A proline in a surface loop sits at the heart of this binding site, flanked by a serine and a phenylalanine. The target is the protein component of ribonuclease P from Propionibacteriales, and the binder is a nanobody. All structures and outcomes here are computed predictions, not measurements.

Target sequence: MLPGPRRLKRPSDFGTTVRRGSRAATPTVVVHVGRSNLQDPPEFTRVGFVVSKKVGNAVTRNRVKRRLRHLASDLASPFVTDVVVRALPAAASEPQRLGDDLRDAWSRAFTKAASC

Starting nanobody: EVQLLESGGGEVQPGGSLRLSCAASGFTFSVYFMSWYRQAPGKQREWVSTILDSGTIYYAESVKGRFTISRDNAKNTLYLQMSSLRAEDTAVYYCAKMVKGSGGYLRSIGSWGQGTLVTVKP

This is the structural model for those sequences.
């Protein structure tokens, strides 16, 4: 039985992924992927979503976050690590780009992380 | 019940080659990501390579250009062709079934073989 989506819960894990992970950006999202050789790797790939107040009001931010969670559900994680997905303001204003942008940033970030 | 049976390990000289195999059963092999991990004495288990169900391949930097992962879905078998072996490649090599879940979730553990020992003489 596969568990549902796992989310980052600890602030220190979130910050470590952003600071020490591999980064790839698009106009609508930025993806950070933790290293393939983490010292204390999680049991599963965990994904955190960040939608800043610059994206819009609370209704807009929650909608963007929900959409990103849905879009991320089909993405491949070739090794277990932590991932942070950050929405940029264009995620709300150009939602039609979000799926392709997320796939692109996700793929590029994982490729970079595999090389580290 | 899921079973993963690694084989092909052994002792080899630096610069030598080995081919590891992992016979898989108890699940629909062709739809899962499959990975190799390794663990050297006194070290953490380290990711080596992953092959997706689509055939897309990823390698850790330390093995890129020297190791080749492949799969045969008709035979439910995962392979790792290792060449230009070095002392630092000495480890127990593990086959792993990687589970793709909702939200990009990937389970790294839950189905491991017993491992096969590769020793590269110094």
């Amino acid at each position: 039985m596969l568990p549902g989506p796992r989310r980052l819960k600890r602030p220190s894990d979130f910050g470590t992924t952003v600071r020490r992970g591999s980064r790839a950006a698009t106009p609508t999202v930025v993806v950070h992927v933790g290293r393939s050789n983490l010292q204390d790797p999680p049991e599963f790939t965990r994904v955190g979503f960040v939608v800043s107040k610059k994206v819009g009001n609370a209704v807009t931010r929650n909608r963007v976050k929900r959409r990103l969670r849905h879009l991320a559900s089909d993405l491949a994680s070739p090794f277990v690590t932590d991932v942070v997905v950050r929405a940029l303001p264009a995620a709300a204003s150009e939602p039609q780009r979000l799926g392709d942008d997320l796939r692109d940033a996700w793929s590029r970030a994982f490729t970079k992380a595999a090389s580290c | 019940e899921v079973q993963l049976l690694e084989s092909g390990g052994g002792e080899v000289q630096p610069g030598g080659s080995l081919r590891l195999s992992c016979a898989a059963s108890g699940f629909t092999f062709s739809v899962y990501f499959m990975s190799w991990y390794r663990q050297a004495p006194g070290k953490q288990r380290e990711w080596v390579s992953t092959i997706l169900d689509s055939g897309t391949i990823y390698y850790a930097e330390s093995v890129k250009g020297r190791f080749t992962i492949s799969r045969d879905n008709a035979k439910n078998t995962l392979y790792l062709q290792m060449s230009s072996l070095r002392a630092e490649d000495t480890a127990v090599y593990y086959c792993a079934k990687m589970v793709k879940g909702s939200g990009g979730y990937l389970r790294s553990i839950g189905s491991w073989g017993q491992g096969t020992l590769v020793t590269v003489k110094p």

Residues are numbered sequentially along each chain, not by an antibody scheme. At the start, binder Thr50 and Tyr58 in CDR2 rest against that proline, target Pro78, while the binder's framework Trp47 meets target Ser36, Phe79 and Ala114. CDR3 reaches target Pro3, Arg6, Phe44 and Val80. Each mutant is made from the current lead, the best design so far, and compared with it.

The Tyr105 to Arg mutant has an estimated affinity close to that of the starting design. This CDR3 side chain leaves target Pro3 and Arg6 and settles against target Phe44, apparently an even trade. Tyr105 stays.

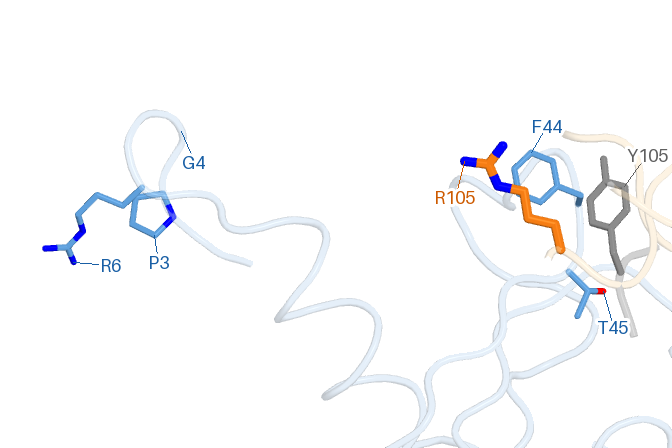
Binder Tyr105 to Arg, with the old side chain gray, the new one orange, and target Pro3, Gly4, Arg6, Phe44 and Thr45 blue. Dashes in these pictures mark polar contacts in a single prediction; a bond that most other predictions lack is treated as absent in the text.

Replacing Leu52 with Phe, Ser102 with Arg and Arg107 with Thr gives a mutant predicted to outperform the current lead. In CDR2, Leu52 only grazes target Ala76, whereas Phe52 lies against both Ala76 and Pro78. In CDR3, position 107 gives up target Phe44, pairs its backbone with that of target Thr45, and hydrogen bonds to the backbone and side chain of target Ser77. Position 102 loses a faint touch on target Pro5, and binder Tyr105 leaves target Arg6. The new packing and hydrogen bonds could both help, but their shares cannot be separated. All three replacements are carried forward.

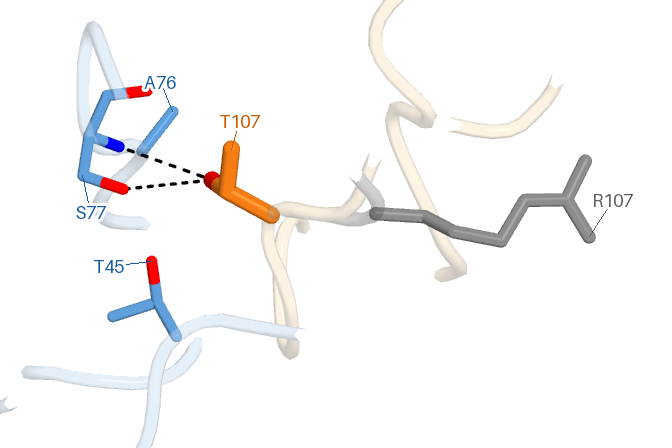
Binder Arg107 to Thr beside target Thr45, Ala76 and Ser77, with the old binder laid onto the new pose.

With Gly104 to His, Thr107 to Phe and Ile109 to Met, the binder is predicted to hold the target less tightly. Phe107 leans on target Phe44 without the threonine's hydrogen bonds, Met109 loses the isoleucine's contact with target Val80, and position 104 merely brushes target Thr45 and Val47 instead of Ser73. A new hydrogen bond from binder Tyr37 to the target Val80 backbone seems too little compensation, and the set is dropped.

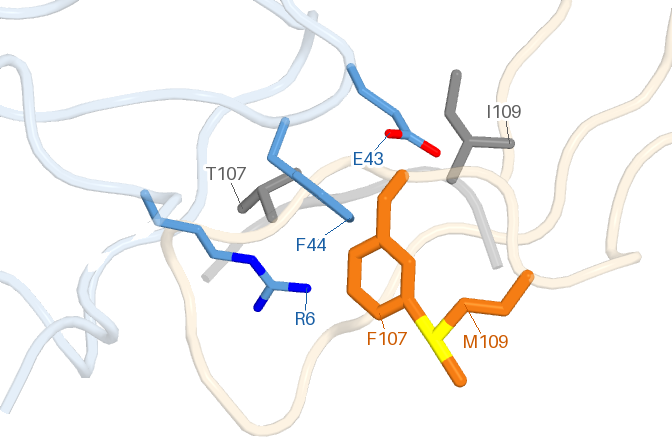
Binder Thr107 to Phe and Ile109 to Met near target Arg6, Glu43 and Phe44, with the old binder laid onto the new pose.

Carrying Ile109 to Phe, the modelled complex appears about as stable as the current lead's. The ring keeps the contact with target Val80 and also reaches Glu43, while binder Leu106 gains target Thr45. A larger hydrophobic group seems to fit without adding much, so Ile109 remains.

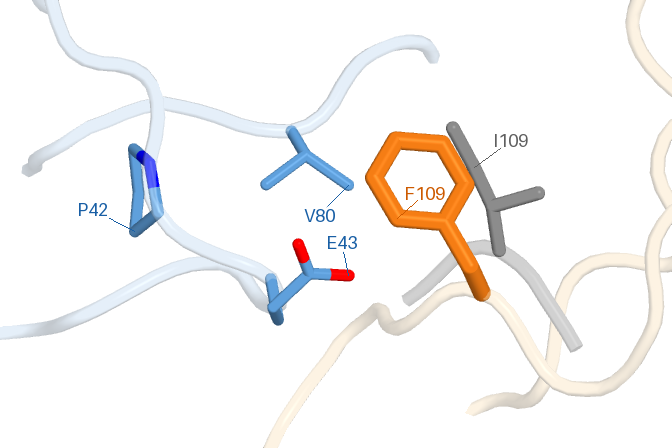
Binder Ile109 to Phe with target Pro42, Glu43 and Val80.

The Leu106 to Ile mutant's affinity is estimated to be near the current lead's. Leucine touches target Arg6, and its isomer adds target Phe44 and Thr45. Touching more residues brings no clear benefit here, and Leu106 is retained.

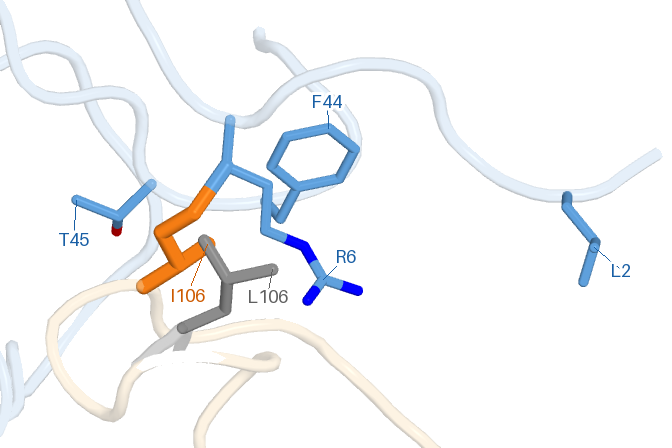
Binder Leu106 to Ile with target Leu2, Arg6, Phe44 and Thr45.

Tyr105 to Arg, now made alongside Phe52, Arg102 and Thr107, is predicted to outperform the current lead and is adopted. Arginine again lies against target Phe44, a reasonable partner for its long, positively charged side chain. This time the tyrosine it replaces sits on target Ser73 rather than Pro3 and Arg6, and binder Leu106 gains contact with target Thr45. The value of a replacement appears to depend on how the surrounding loop is seated.

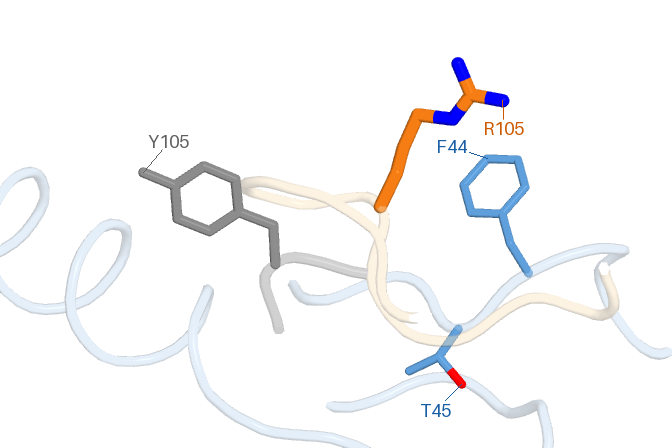
Binder Tyr105 to Arg beside target Phe44 and Thr45, with the old binder laid onto the new pose.

With Tyr58 to Ser, predicted binding is far weaker. In the current lead, this CDR2 tyrosine spans target Pro78 and Phe110, whereas serine reaches only the proline. The ring probably matters because it covers a hydrophobic patch between the target's loop and helix. Tyr58 stays.

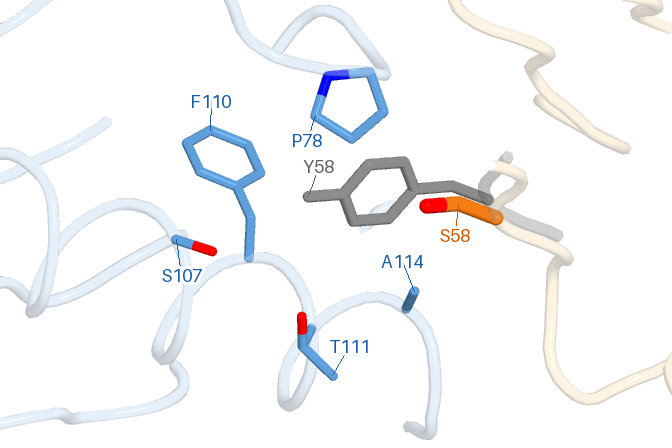
Binder Tyr58 to Ser with target Pro78, Ser107, Phe110, Thr111 and Ala114.

Carrying Gly104 to Gln, Thr107 to Ile and Ser108 to Thr, the complex is computed to be less stable. Gln104 loses the glycine's backbone pairing with target Val47 and only skims Thr45. Ile107 still pairs with target Thr45 and touches Ser77 but, lacking a hydroxyl, no longer hydrogen bonds to that serine. Position 108 keeps target Phe44 and adds a bond to the Glu43 backbone, while binder Gln44 loses its bond to target Gln39. No single replacement can be blamed, and none is kept.

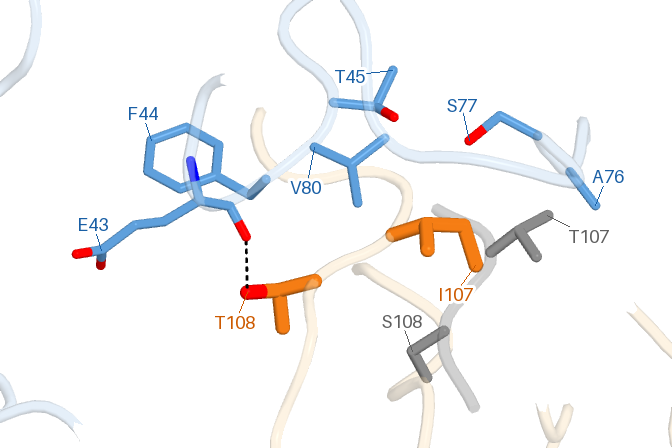
Binder Thr107 to Ile and Ser108 to Thr with target Glu43, Phe44, Thr45 and Ser77.

The Arg102 to Gly mutant has about the same estimated affinity as the current lead. Neither residue makes a lasting contact with the target, which suggests that Arg102 was a passenger in the earlier triple replacement. It remains in place.

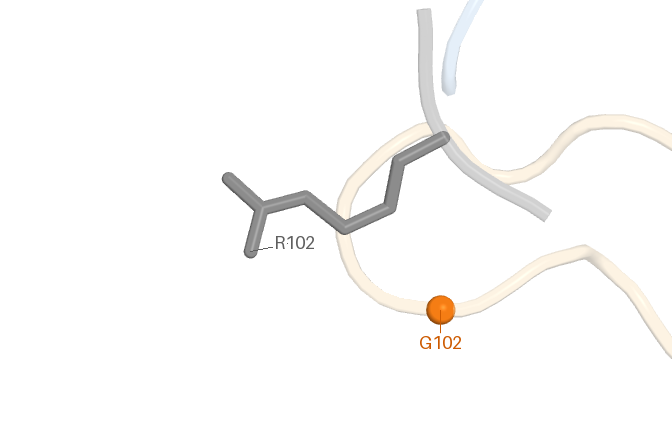
Binder Arg102 to Gly, with the old binder laid onto the new pose and no target residue near enough to draw.

Together, Thr107 to Asp, Ser108 to Ala and Gly110 to Asp are predicted to underperform the current lead. Asp107 keeps the bonds to the target backbone at Thr45 and Ser77, but loses the bond to the serine's side chain and shifts its packing to target Ala76. Position 108 still touches target Phe44, and position 110 still has no stable partner. Binder Arg105 also parts from target Phe44, and binder Leu106 from target Trp106. The set is discarded.

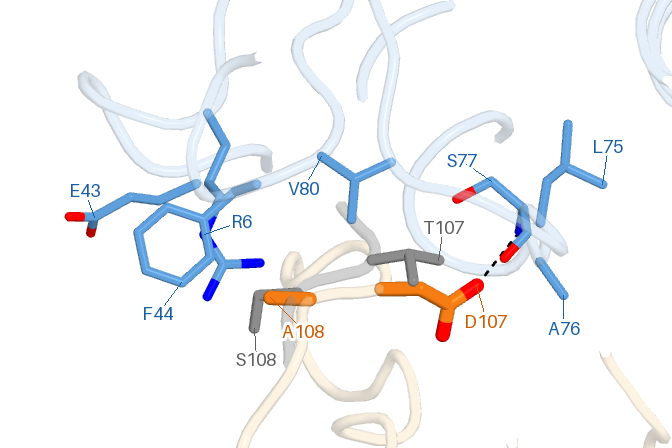
Binder Thr107 to Asp and Ser108 to Ala with target Phe44, Ala76, Ser77 and their neighbours.

With Thr107 to Asp alone, the binder is also expected to bind less tightly. The hydrogen bonds to target Thr45 and Ser77 survive, and binder Lys100 gains a bond to the target Leu75 backbone, but the packing against Ser77 disappears. A looser fit, or the cost of drawing a charge out of water, may explain the result. Thr107 is kept.

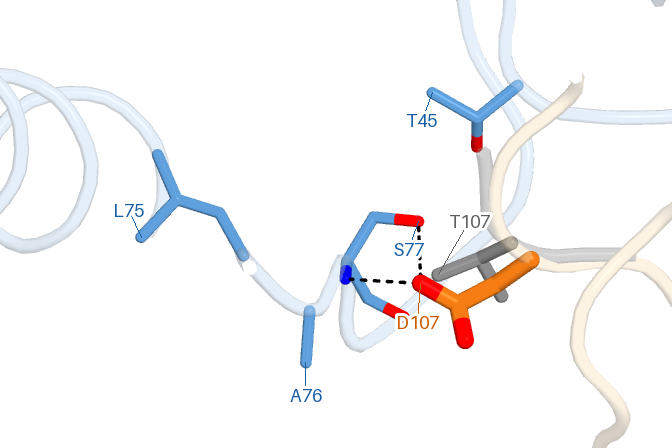
Binder Thr107 to Asp with target Thr45, Leu75, Ala76 and Ser77.

Carrying Tyr59 to Ile, the modelled complex appears about as stable as before, so the lead is unchanged. Either CDR2 residue only brushes target Ala114. Binder Arg105 loses target Phe44 and binder Leu106 loses target Trp106 at no clear cost, a caution against leaning heavily on those contacts as explanations.

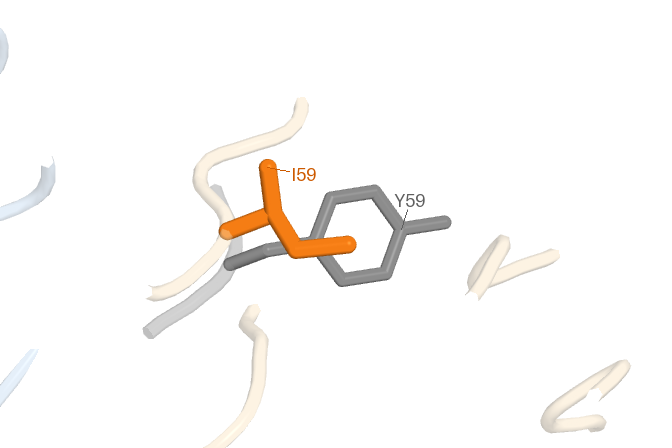
Binder Tyr59 to Ile, with no target residue near enough to draw.

The mutant combining Phe52 to Tyr, Arg105 to Tyr and Thr107 to Trp has a lower estimated affinity than the current lead. Tyr52 keeps target Pro78 but loses Ala76, and Tyr105 trades target Phe44 for packing and backbone pairing with Ser73. Trp107 still pairs with target Thr45 but abandons Ser77 for Ala76 and the Leu75 backbone. Binder Leu106 stops packing against target Thr45 and Val47, and binder Gln44 loses its bond to target Gln39. Bulk at 107 is a plausible cause, though it is not isolated here, and the lead stands.

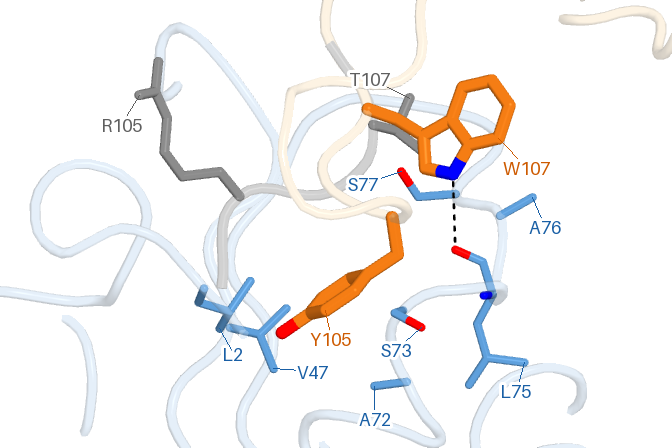
Binder Thr107 to Trp and Arg105 to Tyr with target Ser73, Leu75, Ala76, Ser77 and their neighbours.

Thr50 to Lys is predicted to fall far short of the current lead and is rejected. Threonine nestles against target Pro78 and hydrogen bonds to its backbone. The mutant cannot be placed reliably on the target, so its contacts are unknown, but a long, charged side chain probably has no room here.

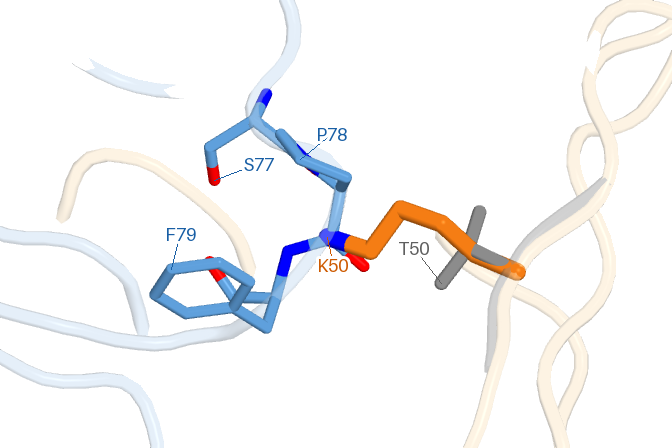
Binder Thr50 to Lys near target Ser77, Pro78 and Phe79, with the mutant laid onto the earlier design's pose.

With Thr107 to Glu, modelled binding is weaker, and threonine again stays. Glutamate preserves the hydrogen bonds to target Thr45 and Ser77 but rests on Ala76 instead of Ser77, while binder Trp47 loses a bond to the target Pro78 backbone. As with aspartate, hydrogen bonding seems insufficient without threonine's compact, neutral fit.

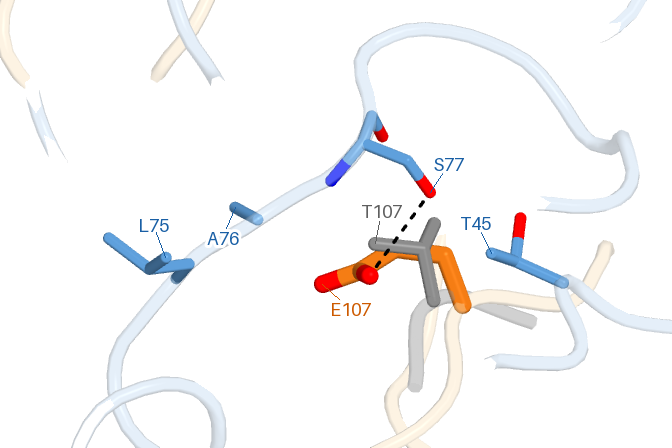
Binder Thr107 to Glu with target Thr45, Leu75, Ala76 and Ser77.

Carrying Thr50 to Trp, the complex is predicted to be far less stable. Threonine's close, hydrogen-bonded fit against target Pro78 gives way to a model with no dependable binding orientation. Tryptophan is uncharged, so the likelier problem it shares with lysine is size, loss of the hydroxyl, or both. Thr50 remains.

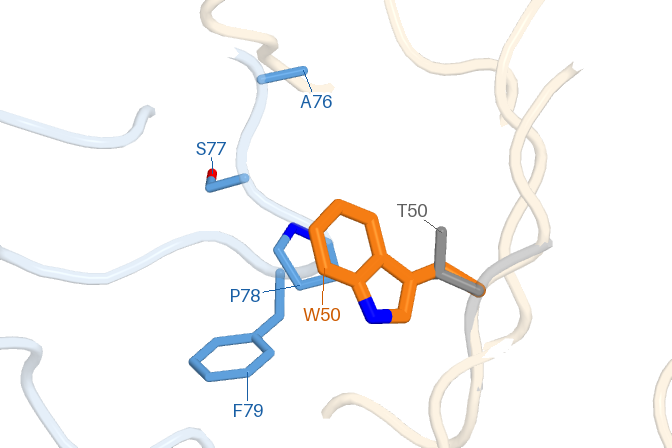
Binder Thr50 to Trp near target Ala76, Ser77, Pro78 and Phe79, with the mutant laid onto the earlier design's pose.

The Ile109 to Thr mutant's affinity is estimated to be lower than the current lead's. The smaller, more polar residue lets go of target Val80, and binder Arg105 and Leu106 lose target Phe44 and Trp106, respectively. Since phenylalanine keeps Val80 and is tolerated, hydrophobic contact there may help seat CDR3. Ile109 is retained.

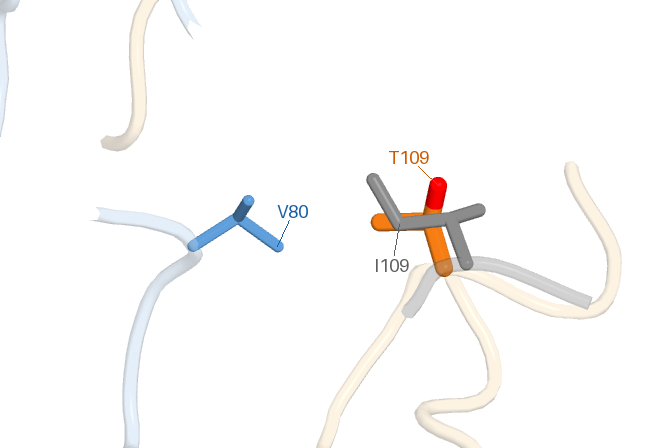
Binder Ile109 to Thr with target Val80.

Leu106 to Gly is predicted to outperform the current lead and is carried forward. Glycine gives up the leucine's packing against target Thr45, Val47 and Trp106, keeping only the backbone pairing with Thr45. The contacts do not explain the gain, although glycine may let the loop adopt its bound shape with less strain.

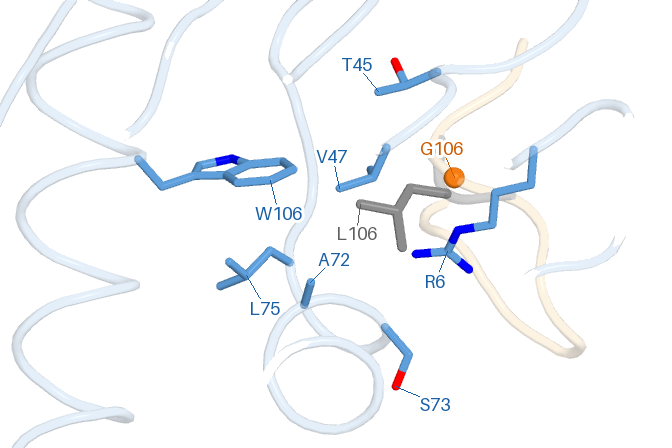
Binder Leu106 to Gly with target Thr45, Val47, Trp106 and their neighbours.

This mutant is the best design overall, predicted to be far better than the start and modelled with a confident interface. It carries Leu52 to Phe, Ser102 to Arg, Tyr105 to Arg, Leu106 to Gly and Arg107 to Thr.

Final nanobody: EVQLLESGGGEVQPGGSLRLSCAASGFTFSVYFMSWYRQAPGKQREWVSTIFDSGTIYYAESVKGRFTISRDNAKNTLYLQMSSLRAEDTAVYYCAKMVKGRGGRGTSIGSWGQGTLVTVKP

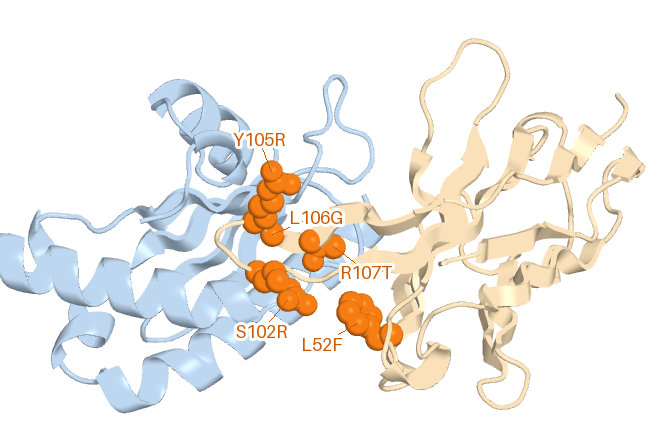
The whole final complex, with the target pale blue, the binder pale orange and the side chains that differ from the start as orange spheres.

The predictions favor a binder that closes around the target loop from Ala76 to Phe79. Against target Pro78, they favor a small hydrogen-bonding threonine at binder position 50 and an aromatic ring at 58 that also reaches target Phe110. Binder Phe33, Trp47 and Phe52 complete this aromatic surround, though their separate contributions are untested.

In CDR3, they favor backbone pairing with target Thr45 through glycine at binder position 106 and threonine at 107, the only residue tried there that both hydrogen bonds to target Ser77 and packs against it. Arginine is preferred to tyrosine at binder position 105, near target Phe44, once the earlier replacements are present. Binder position 109 suits isoleucine or phenylalanine, even though it is not a steady contact in the final model, while 59 and 102 tolerate the changes tried. The changes to avoid in the binder are, above all, a large residue at 50 or loss of the ring at 58, followed by an acidic or probably a bulky residue at 107 and a small polar one at 109.